# Editing a nanobody against a PTS EIIA protein

The target is a PTS EIIA type-2 domain-containing protein from a Poribacteria bacterium, and the sequence here may cover just one domain.

Target sequence: MNLSEALMAGGIKELSSSEKYGAINELIELADQKGLLNDKAKFKEAVVNRERQQSTGLENGVAVPHALSEGVREVFACLGISKDGVEFQTLDGKPAKLIFLIGAPPAMNTDYLSVLSKVARMFIRPEMRRKVLEAPSPEDVMRIIKEEELRMSGGVLFR

Starting nanobody: QVQLVESGGGLVQTGGSLRLSCAASGRTFITRSMGWFRQAPGKEREFVSSIEWSDGSTFYANSVKGRFTISRDNAKNTVYLQMNSLKAEDTAVYYCAASVFGGVGPDAEIMYFYWGQGTQVTVSS

Folding the sequences together gives this model.
């Protein structure tokens, strides 16, 4: 499953919160508004529990909070953008500016892992982070992501 | 970004022991989980064991529990796999792998971004 397909389900928004669990909650609310959750509380518990085991904040301003949960109807990704950053206990101590909330029902584990892996592989690249942060609209973000998906399917690896 | 080099493979008799090593180099600070996978001839690659960098938590495939022990040396950026009571079905190429995610668990091979070239383990009767 491609990242762009998961993002079409969940959507993209600018974050208001400067703190980890506030930002996660904003994205859970977005997923709920999109009709992706049959049990919001169960999904929130799963995401929070996973995040407490070990931060999903990567380096260079990217975070990937995620969970499998029976409270999720289908695979989705929600992208939160924060130009000022969210405190996320990241690998390099820098605030997260691109936060991808990824959820799926347990039966869709393969698609879930594929989406999660593609986020990390795509956004470890500085140019992708810059393009998305500078994009003027959610439509431009989707175009940028779809273009990179074509590059990656042509055998380009992040090295 | 991260390079992984396995060593310690070889030929051993059933019931014997081997210790595999995986030396990591490059941007090793970005890895949160490291593990071992193996691939026998004609089979798909399968999970063997993993260790979390942050708290040292370990996971094992059911087929190796009680026989194999994974460990790490943070100062050397090295992960070890102690293999005891070896069986013929343990014959495989053993791969070291690393992920930028923690908590990936045993069924998340796609989450391991960096792979070694493998070391052969052959168990003869």
């Amino acid at each position: 499953m491609n990242l762009s397909e998961a993002l079409m389900a969940g959507g993209i928004k600018e974050l208001s919160s400067s703190e980890k669990y506030g930002a996660i909650n904003e994205l859970i609310e977005l997923a709920d508004q999109k009709g992706l959750l049959n049990d919001k509380a169960k999904f929130k518990e799963a995401v929070v529990n996973r995040e407490r085991q070990q931060s999903t904040g990567l380096e260079n301003g990217v975070a990937v909070p995620h969970a499998l949960s029976e409270g999720v109807r289908e695979v989705f990704a929600c992208l939160g953008i924060s130009k000022d950053g969210v405190e996320f206990q990241t690998l390099d101590g820098k605030p997260a500016k691109l936060i991808f909330l990824i959820g799926a029902p347990p039966a869709m584990n393969t698609d879930y892992l594929s989406v999660l892996s593609k986020v990390a592989r795509m956004f470890i690249r500085p140019e992708m982070r810059r393009k998305v942060l500078e994009a003027p609209s959610p439509e431009d973000v989707m175009r940028i992501i779809k273009e990179e998906e074509l590059r990656m399917s042509g055998g380009v690896l992040f090295r | 970004q991260v390079q992984l080099v396995e060593s310690g493979g070889g030929l051993v008799q059933t019931g014997g022991s081997l210790r595999l090593s995986c030396a990591a180099s490059g941007r090793t600070f970005i890895t949160r989980s490291m593990g071992w996978f193996r691939q026998a001839p004609g089979k798909e690659r399968e999970f063997v064991s993993s260790i979390e960098w942050s708290d040292g938590s370990t996971f094992y495939a059911n087929s190796v529990k009680g026989r194999f022990t994974i460990s790490r040396d943070n100062a050397k950026n090295t992960v070890y796999l102690q293999m005891n009571s070896l069986k013929a079905e343990d014959t495989a190429v053993y791969y070291c792998a690393a992920s930028v995610f923690g908590g990936v668990g045993p069924d998340a091979e796609i989450m391991y971004f960096y792979w070694g070239q493998g070391t052969q383990v052959t168990v003869s009767s």

The site on the target includes a helical stretch from Tyr112 to Ile124, helical Arg50, strand residue His66, and loops carrying Gln54, Leu58, Glu59 and Leu91.

All structures and outcomes here are computational predictions, untested by experiment. Each round edits the working design, the best nanobody so far. Numbering is sequential along each chain and follows no antibody scheme.

## 1. Ser54 and Phe113

What happens when CDR2 takes Ser54 to Thr and CDR3 takes Phe113 to Trp? The starting nanobody has no reliable placement on the target, so neither residue has assignable contacts.

The variant ranks lower and is dropped. It cannot be placed either, leaving no structural explanation.

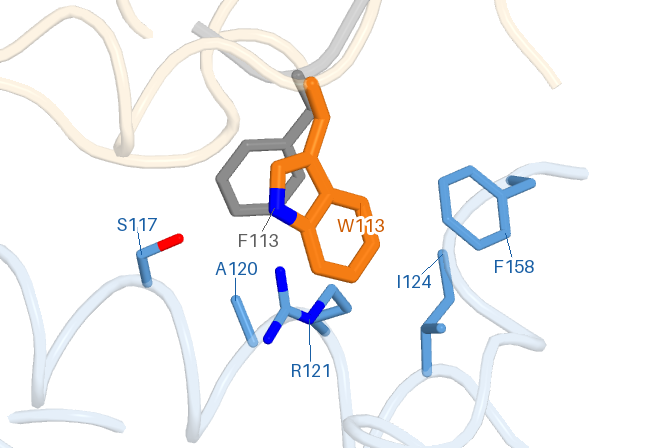
Phe113 to Trp, with the old side chain gray, the new one orange, and target Ser117, Ala120, Arg121, Ile124 and Phe158 blue. Each close-up shows one of several predicted models, with close polar atoms joined by dashes; the discussion ignores those that don't recur across predictions.

## 2. Arg27, Phe29 and Pro106

How does the same unplaced nanobody respond to Arg27 to Asn and Phe29 to Pro in CDR1, plus Pro106 to Tyr in CDR3?

Predicted binding is greatly improved, and this becomes the working design. A defined pose emerges: Asn27 hydrogen-bonds to target Glu59, Pro29 grazes target Leu91, and Tyr106 makes no lasting contact. Proline restricts the backbone, so adding one and removing another may reshape the loops, though no single edit can be credited.

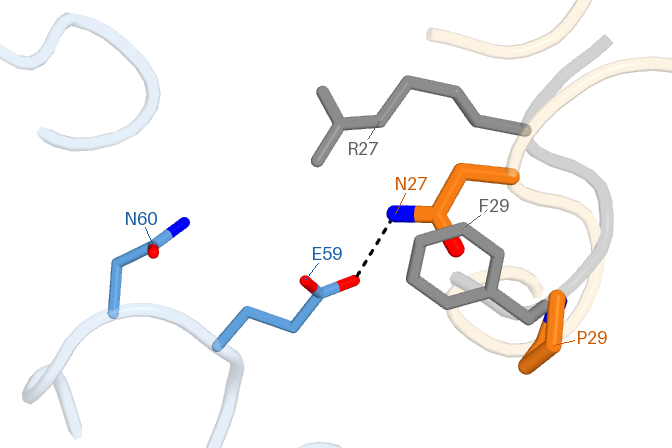
Arg27 to Asn and Phe29 to Pro beside target Glu59 and Asn60.

## 3. Pro29, Phe101 and Ile110

What follows from Pro29 to Phe, Phe101 to Leu and Ile110 to Phe? Pro29 grazes target Leu91, while Phe101 rests against target Val64, His66, Leu116 and Ala120. Ile110 lies on target Ser114 and Ser117, its backbone hydrogen-bonding to target Ser117 and Arg121.

Predicted affinity falls sharply, and the edits are discarded. Phe29 adds no contact, Leu101 loses target Val64 and His66, and Phe110 trades target Ser114 for target Leu113. Leucine may underfill the space the ring occupied.

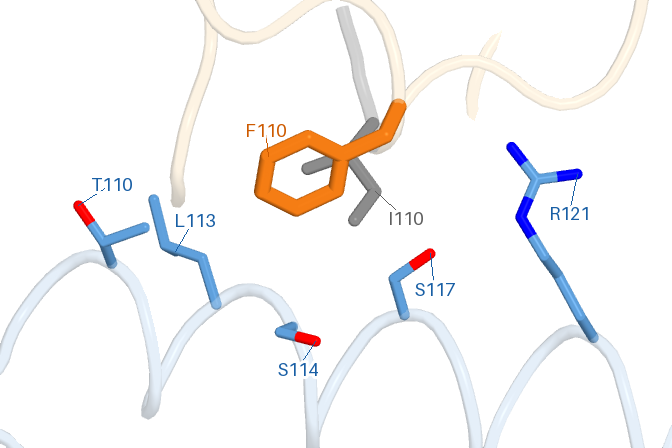
Ile110 to Phe with target Leu113, Ser114, Ser117 and Arg121.

## 4. Ser54 and Phe113

How do Ser54 to Ile and Phe113 to Leu fare? Ser54 just reaches target Gln54, and Phe113 covers target Ser117, Ala120 and Arg121.

The pair ranks higher and is carried forward. Ile54 now packs against target Gln54, binder Leu113 keeps target Ala120 and Arg121, and binder Met111 gains target Leu116. Isoleucine offers more packing surface, and the smaller leucine may let CDR3 settle against the helix.

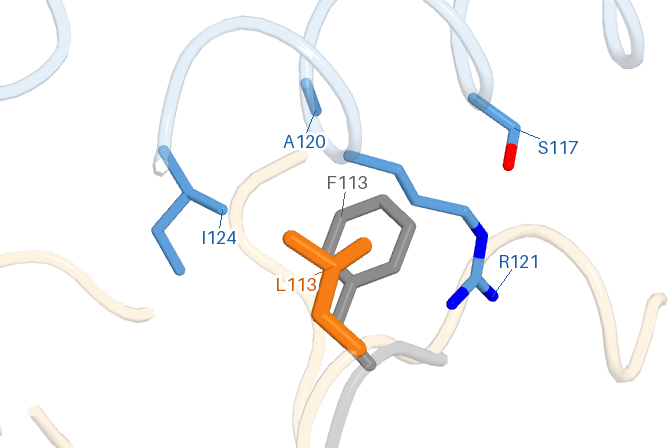
Phe113 to Leu against target Ser117, Ala120, Arg121 and Ile124.

## 5. Asn27 and Leu113

What about Asn27 to Tyr with Leu113 to Ile? Asn27 by now has no consistent partner, while binder Leu113 sits on target Ala120 and Arg121.

Predicted binding is essentially unchanged, so the working design stays. Ile113 keeps the same partners, suggesting that a similar aliphatic side chain can substitute. Tyr27 meets target Glu59, but binder Arg32 comes near target Arg50, and repulsion might offset any gain.

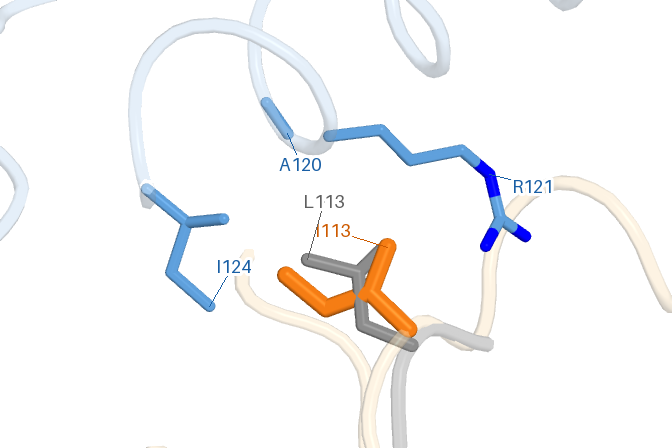
Leu113 to Ile near target Ala120, Arg121 and Ile124.

## 6. Pro29 and Tyr112

What do Pro29 to Met and Tyr112 to Arg do? Pro29 brushes target Leu91, and the backbone of binder Tyr112 hydrogen-bonds to target Arg121.

The calculation strongly disfavors the pair, which is dropped. No dependable pose remains. Losing proline's rigidity or tyrosine's ring could disturb the loops.

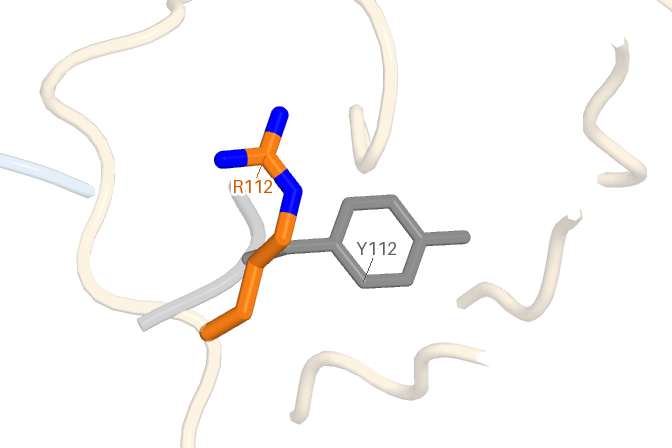
Tyr112 to Arg, with no target residue near enough to draw.

## 7. Glu109 and Met111

Where do Glu109 to Ser and Met111 to Tyr lead? Glu109 lightly touches target Arg121, and Met111 nestles against target Leu113 and Leu116.

This variant ranks far lower and is set aside. Its placement is uncertain. A rigid ring may not fit where flexible methionine does, and removing glutamate may sacrifice attraction to the arginine.

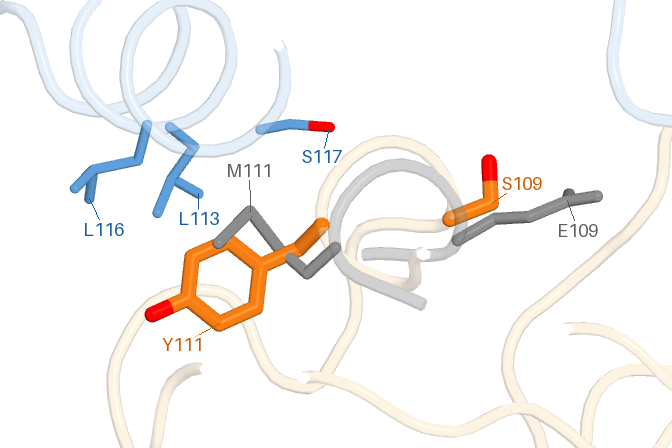
Met111 to Tyr and Glu109 to Ser with target Leu113, Leu116 and Ser117.

## 8. Tyr112 and Tyr114

How does CDR3 take Tyr112 to Ile and Tyr114 to Trp? Binder Tyr112 holds target Arg121 through its backbone, and Tyr114 leans on target Ile124.

Predicted affinity is much lower, and the working design stands. Without a trustworthy pose, contacts cannot show which edit is responsible.

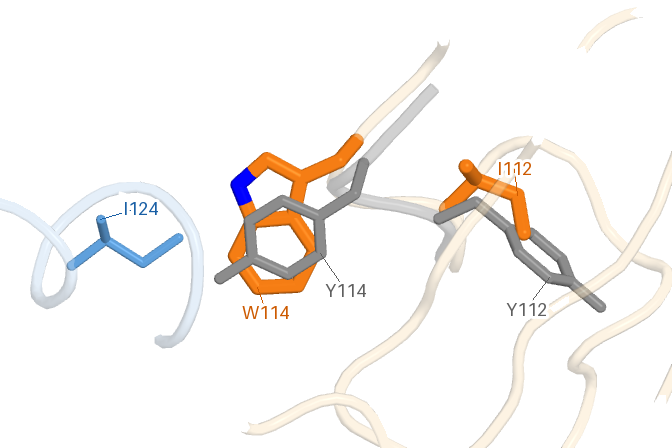
Tyr112 to Ile and Tyr114 to Trp near target Ile124.

## 9. Ala108 and Tyr114

What if Tyr114 to Trp comes with Ala108 to Ser? Tyr114 contacts target Ile124, and Ala108 skims target Leu113.

Predicted affinity rises, and both edits join the working design. Each keeps its partner, with tryptophan perhaps covering the isoleucine better. Binder Ile30 gains a backbone hydrogen bond to target Glu59 and binder Ile110 reaches target Leu113, although binder Phe101 loses target Val64. Since Trp114 is tolerated here, Ile112 becomes the likelier problem in round 8.

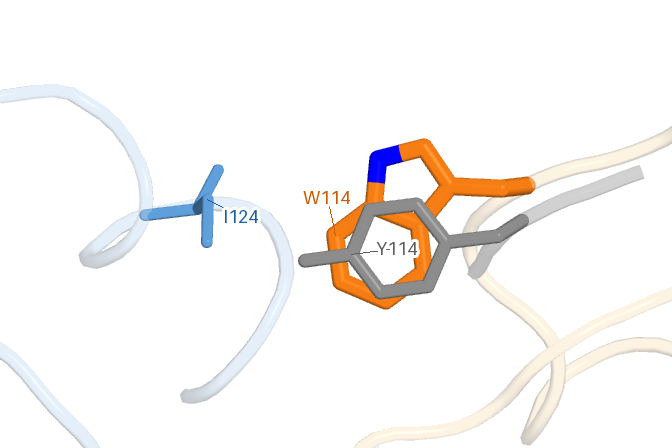
Tyr114 to Trp beside target Ile124.

## 10. Gly105 and Leu113

What comes of Gly105 to Tyr and Leu113 to Gly? Gly105 grazes the target's Leu113, while the binder's Leu113 rests on target Ala120 and Arg121.

Predicted binding is greatly reduced, so neither is kept. The nanobody can no longer be placed reliably. Tyrosine may crowd the loop, while glycine at binder position 113 leaves no side chain for packing.

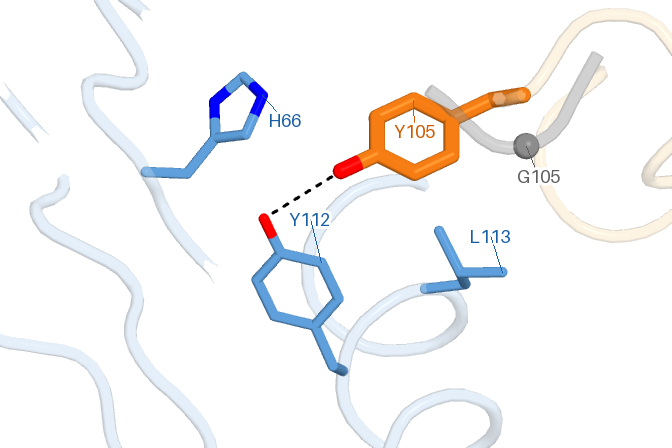
Gly105 to Tyr with target His66, Tyr112 and Leu113.

## 11. Ile30 and Leu113

How do Ile30 to Tyr and Leu113 to Tyr compare with the working design? Ile30 touches target Glu59 and Leu91, with a backbone hydrogen bond to the glutamate. Binder Leu113 contacts target Ala120 and Arg121.

They rank much lower and are discarded. Tyr30 has no stable contact, and Tyr113 trades target Ala120 for Ile124. Binder Phe101 regains target Val64, but binder Met111 loses target Leu116. The rings may be too bulky for these positions.

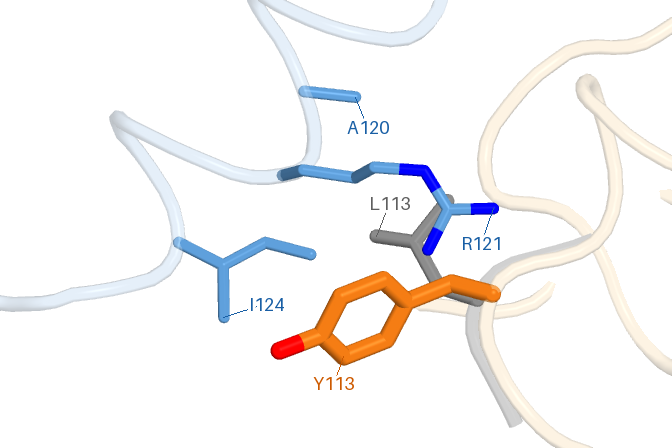
Leu113 to Tyr against target Ala120, Arg121 and Ile124.

## 12. Ile30 and Gly102

What is the effect of Ile30 to Val with Gly102 to Thr? Ile30 engages target Glu59 and Leu91, and Gly102 makes a backbone hydrogen bond to target Arg50.

The variant ranks about level and is not adopted. Thr102 keeps its backbone bond and adds hydrogen bonds to target Arg50 and Gln54, while Val30 retains only packing against target Glu59. Gains and losses plausibly cancel.

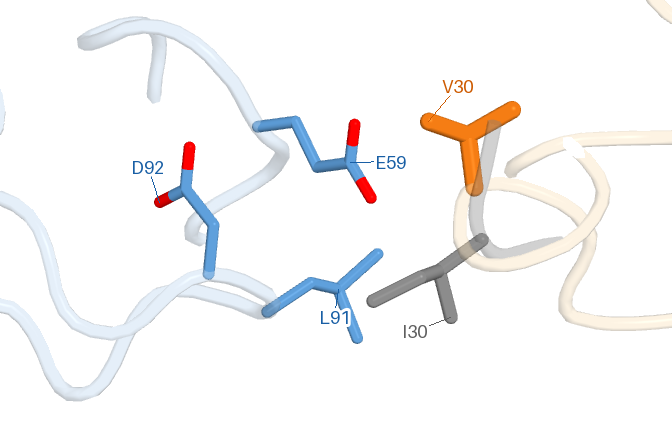
Ile30 to Val near target Glu59, Leu91 and Asp92.

## 13. Pro29, Val104 and Leu113

What happens with Pro29 to Ile, Val104 to Pro and Leu113 to Ala? Pro29 now brushes target Glu59, and Val104 skims target His66, Tyr112, Leu113 and Leu116. Binder Leu113 sits on target Ala120 and Arg121.

Predicted affinity falls steeply, and all three are dropped. The pose shifts: Ile29 meets target Glu59 and Leu91, Pro104 has no lasting partner, and Ala113 keeps only target Arg121. Despite some new contacts elsewhere, binder Ile30 loses its backbone bond and target Leu91, and binder Phe101 loses target Ala120. A stiffened CDR3 or the short alanine may unseat the nanobody.

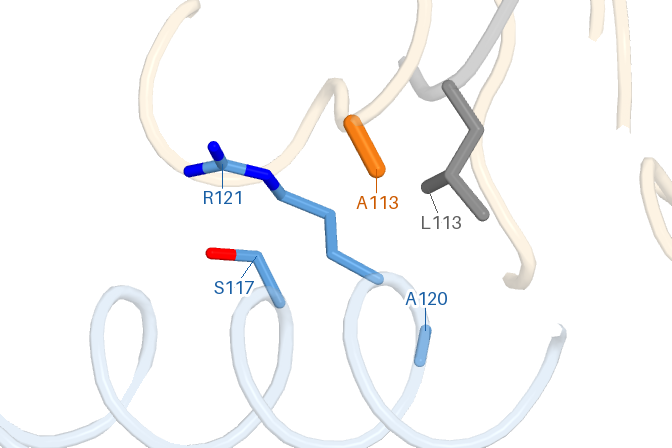
Leu113 to Ala with target Ser117, Ala120 and Arg121.

## 14. Val100 and Ile110

How do Val100 to Ala and Ile110 to Leu turn out? Val100 presses on target Leu58. Ile110 spans target Leu113, Ser114 and Ser117, with backbone bonds to target Ser117 and Arg121.

The pair is heavily disfavored by the calculation and left behind. Ala100 hardly reaches target Leu58, and Leu110 keeps its backbone bonds but loses its packing. Binder Phe101 regains target Val64, while binder Ile30 stops packing against target Glu59. Side-chain size and branching both appear relevant.

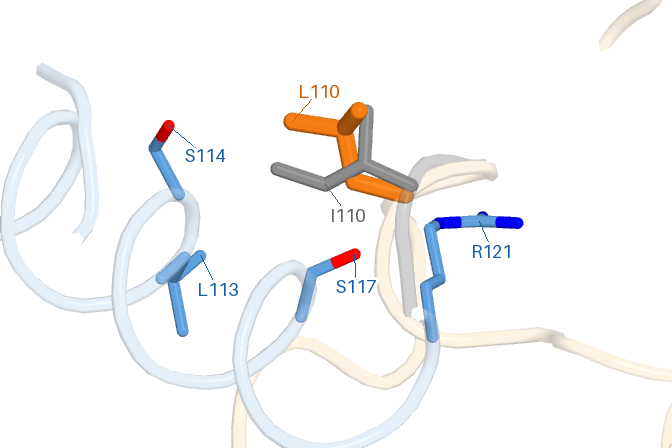
Ile110 to Leu beside target Leu113, Ser114, Ser117 and Arg121.

## 15. Ile110 and Tyr112

What results from Ile110 to Phe and Tyr112 to Asp? Ile110 lies along target Leu113, Ser114 and Ser117, and both binder residues make backbone bonds to target Arg121.

The variant ranks far lower and is not kept. It has no credible pose, so contacts offer no explanation, though both positions were also edited in earlier losses.

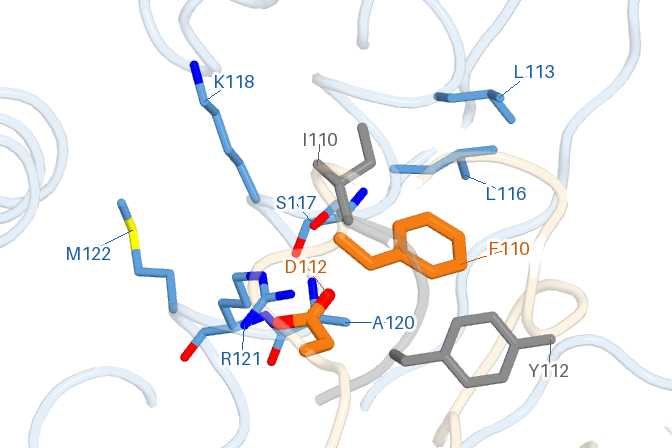
Ile110 to Phe and Tyr112 to Asp, laid onto the working design's pose, with target Leu113, Ser117, Lys118 and Arg121.

## What the predictions favor

The best design comes from round 9 and ranks far higher than the start, with a confidently modelled interface. It carries Arg27 to Asn, Phe29 to Pro, Ser54 to Ile, Pro106 to Tyr, Ala108 to Ser, Phe113 to Leu and Tyr114 to Trp.

Final sequence: QVQLVESGGGLVQTGGSLRLSCAASGNTPITRSMGWFRQAPGKEREFVSSIEWIDGSTFYANSVKGRFTISRDNAKNTVYLQMNSLKAEDTAVYYCAASVFGGVGYDSEIMYLWWGQGTQVTVSS

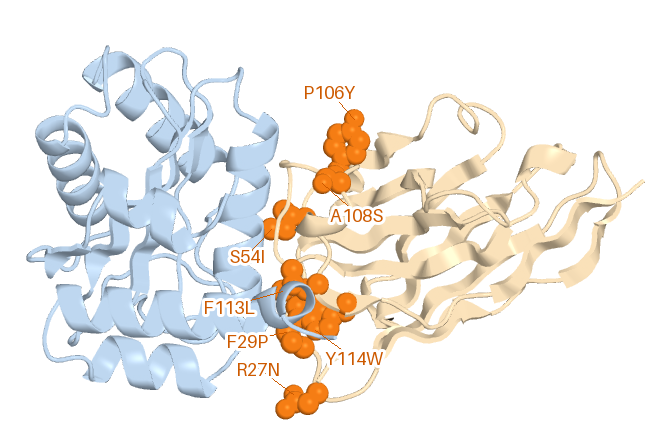
The final complex, with the target pale blue, the binder pale orange, and side chains that differ from the start as orange spheres.

Because edits always came in groups, preferences at single positions are inferences. Along the target helix, the predictions favor a closely fitted, hydrophobic CDR3: aromatic Phe101, beta-branched Ile110, flexible Met111, leucine or isoleucine at 113, and a large aromatic at 114. The binder's backbone at 110 and 112 supplies hydrogen bonds to target Arg121, and at 102 to target Arg50.

At the target's loops, they favor branched aliphatic binder residues: Ile30 on target Glu59 and Leu91, Ile54 on target Gln54, and Val100 on target Leu58. Binder Arg32, never edited, hydrogen-bonds to target Gln54 and the backbone of target Ser55 and Gly57.

In the binder, the predictions argue against tiny or aromatic residues at 113, rings at 30, 110 or 111, leucine at 110, smaller side chains at 100 or 101, and replacing Pro29 or Tyr112.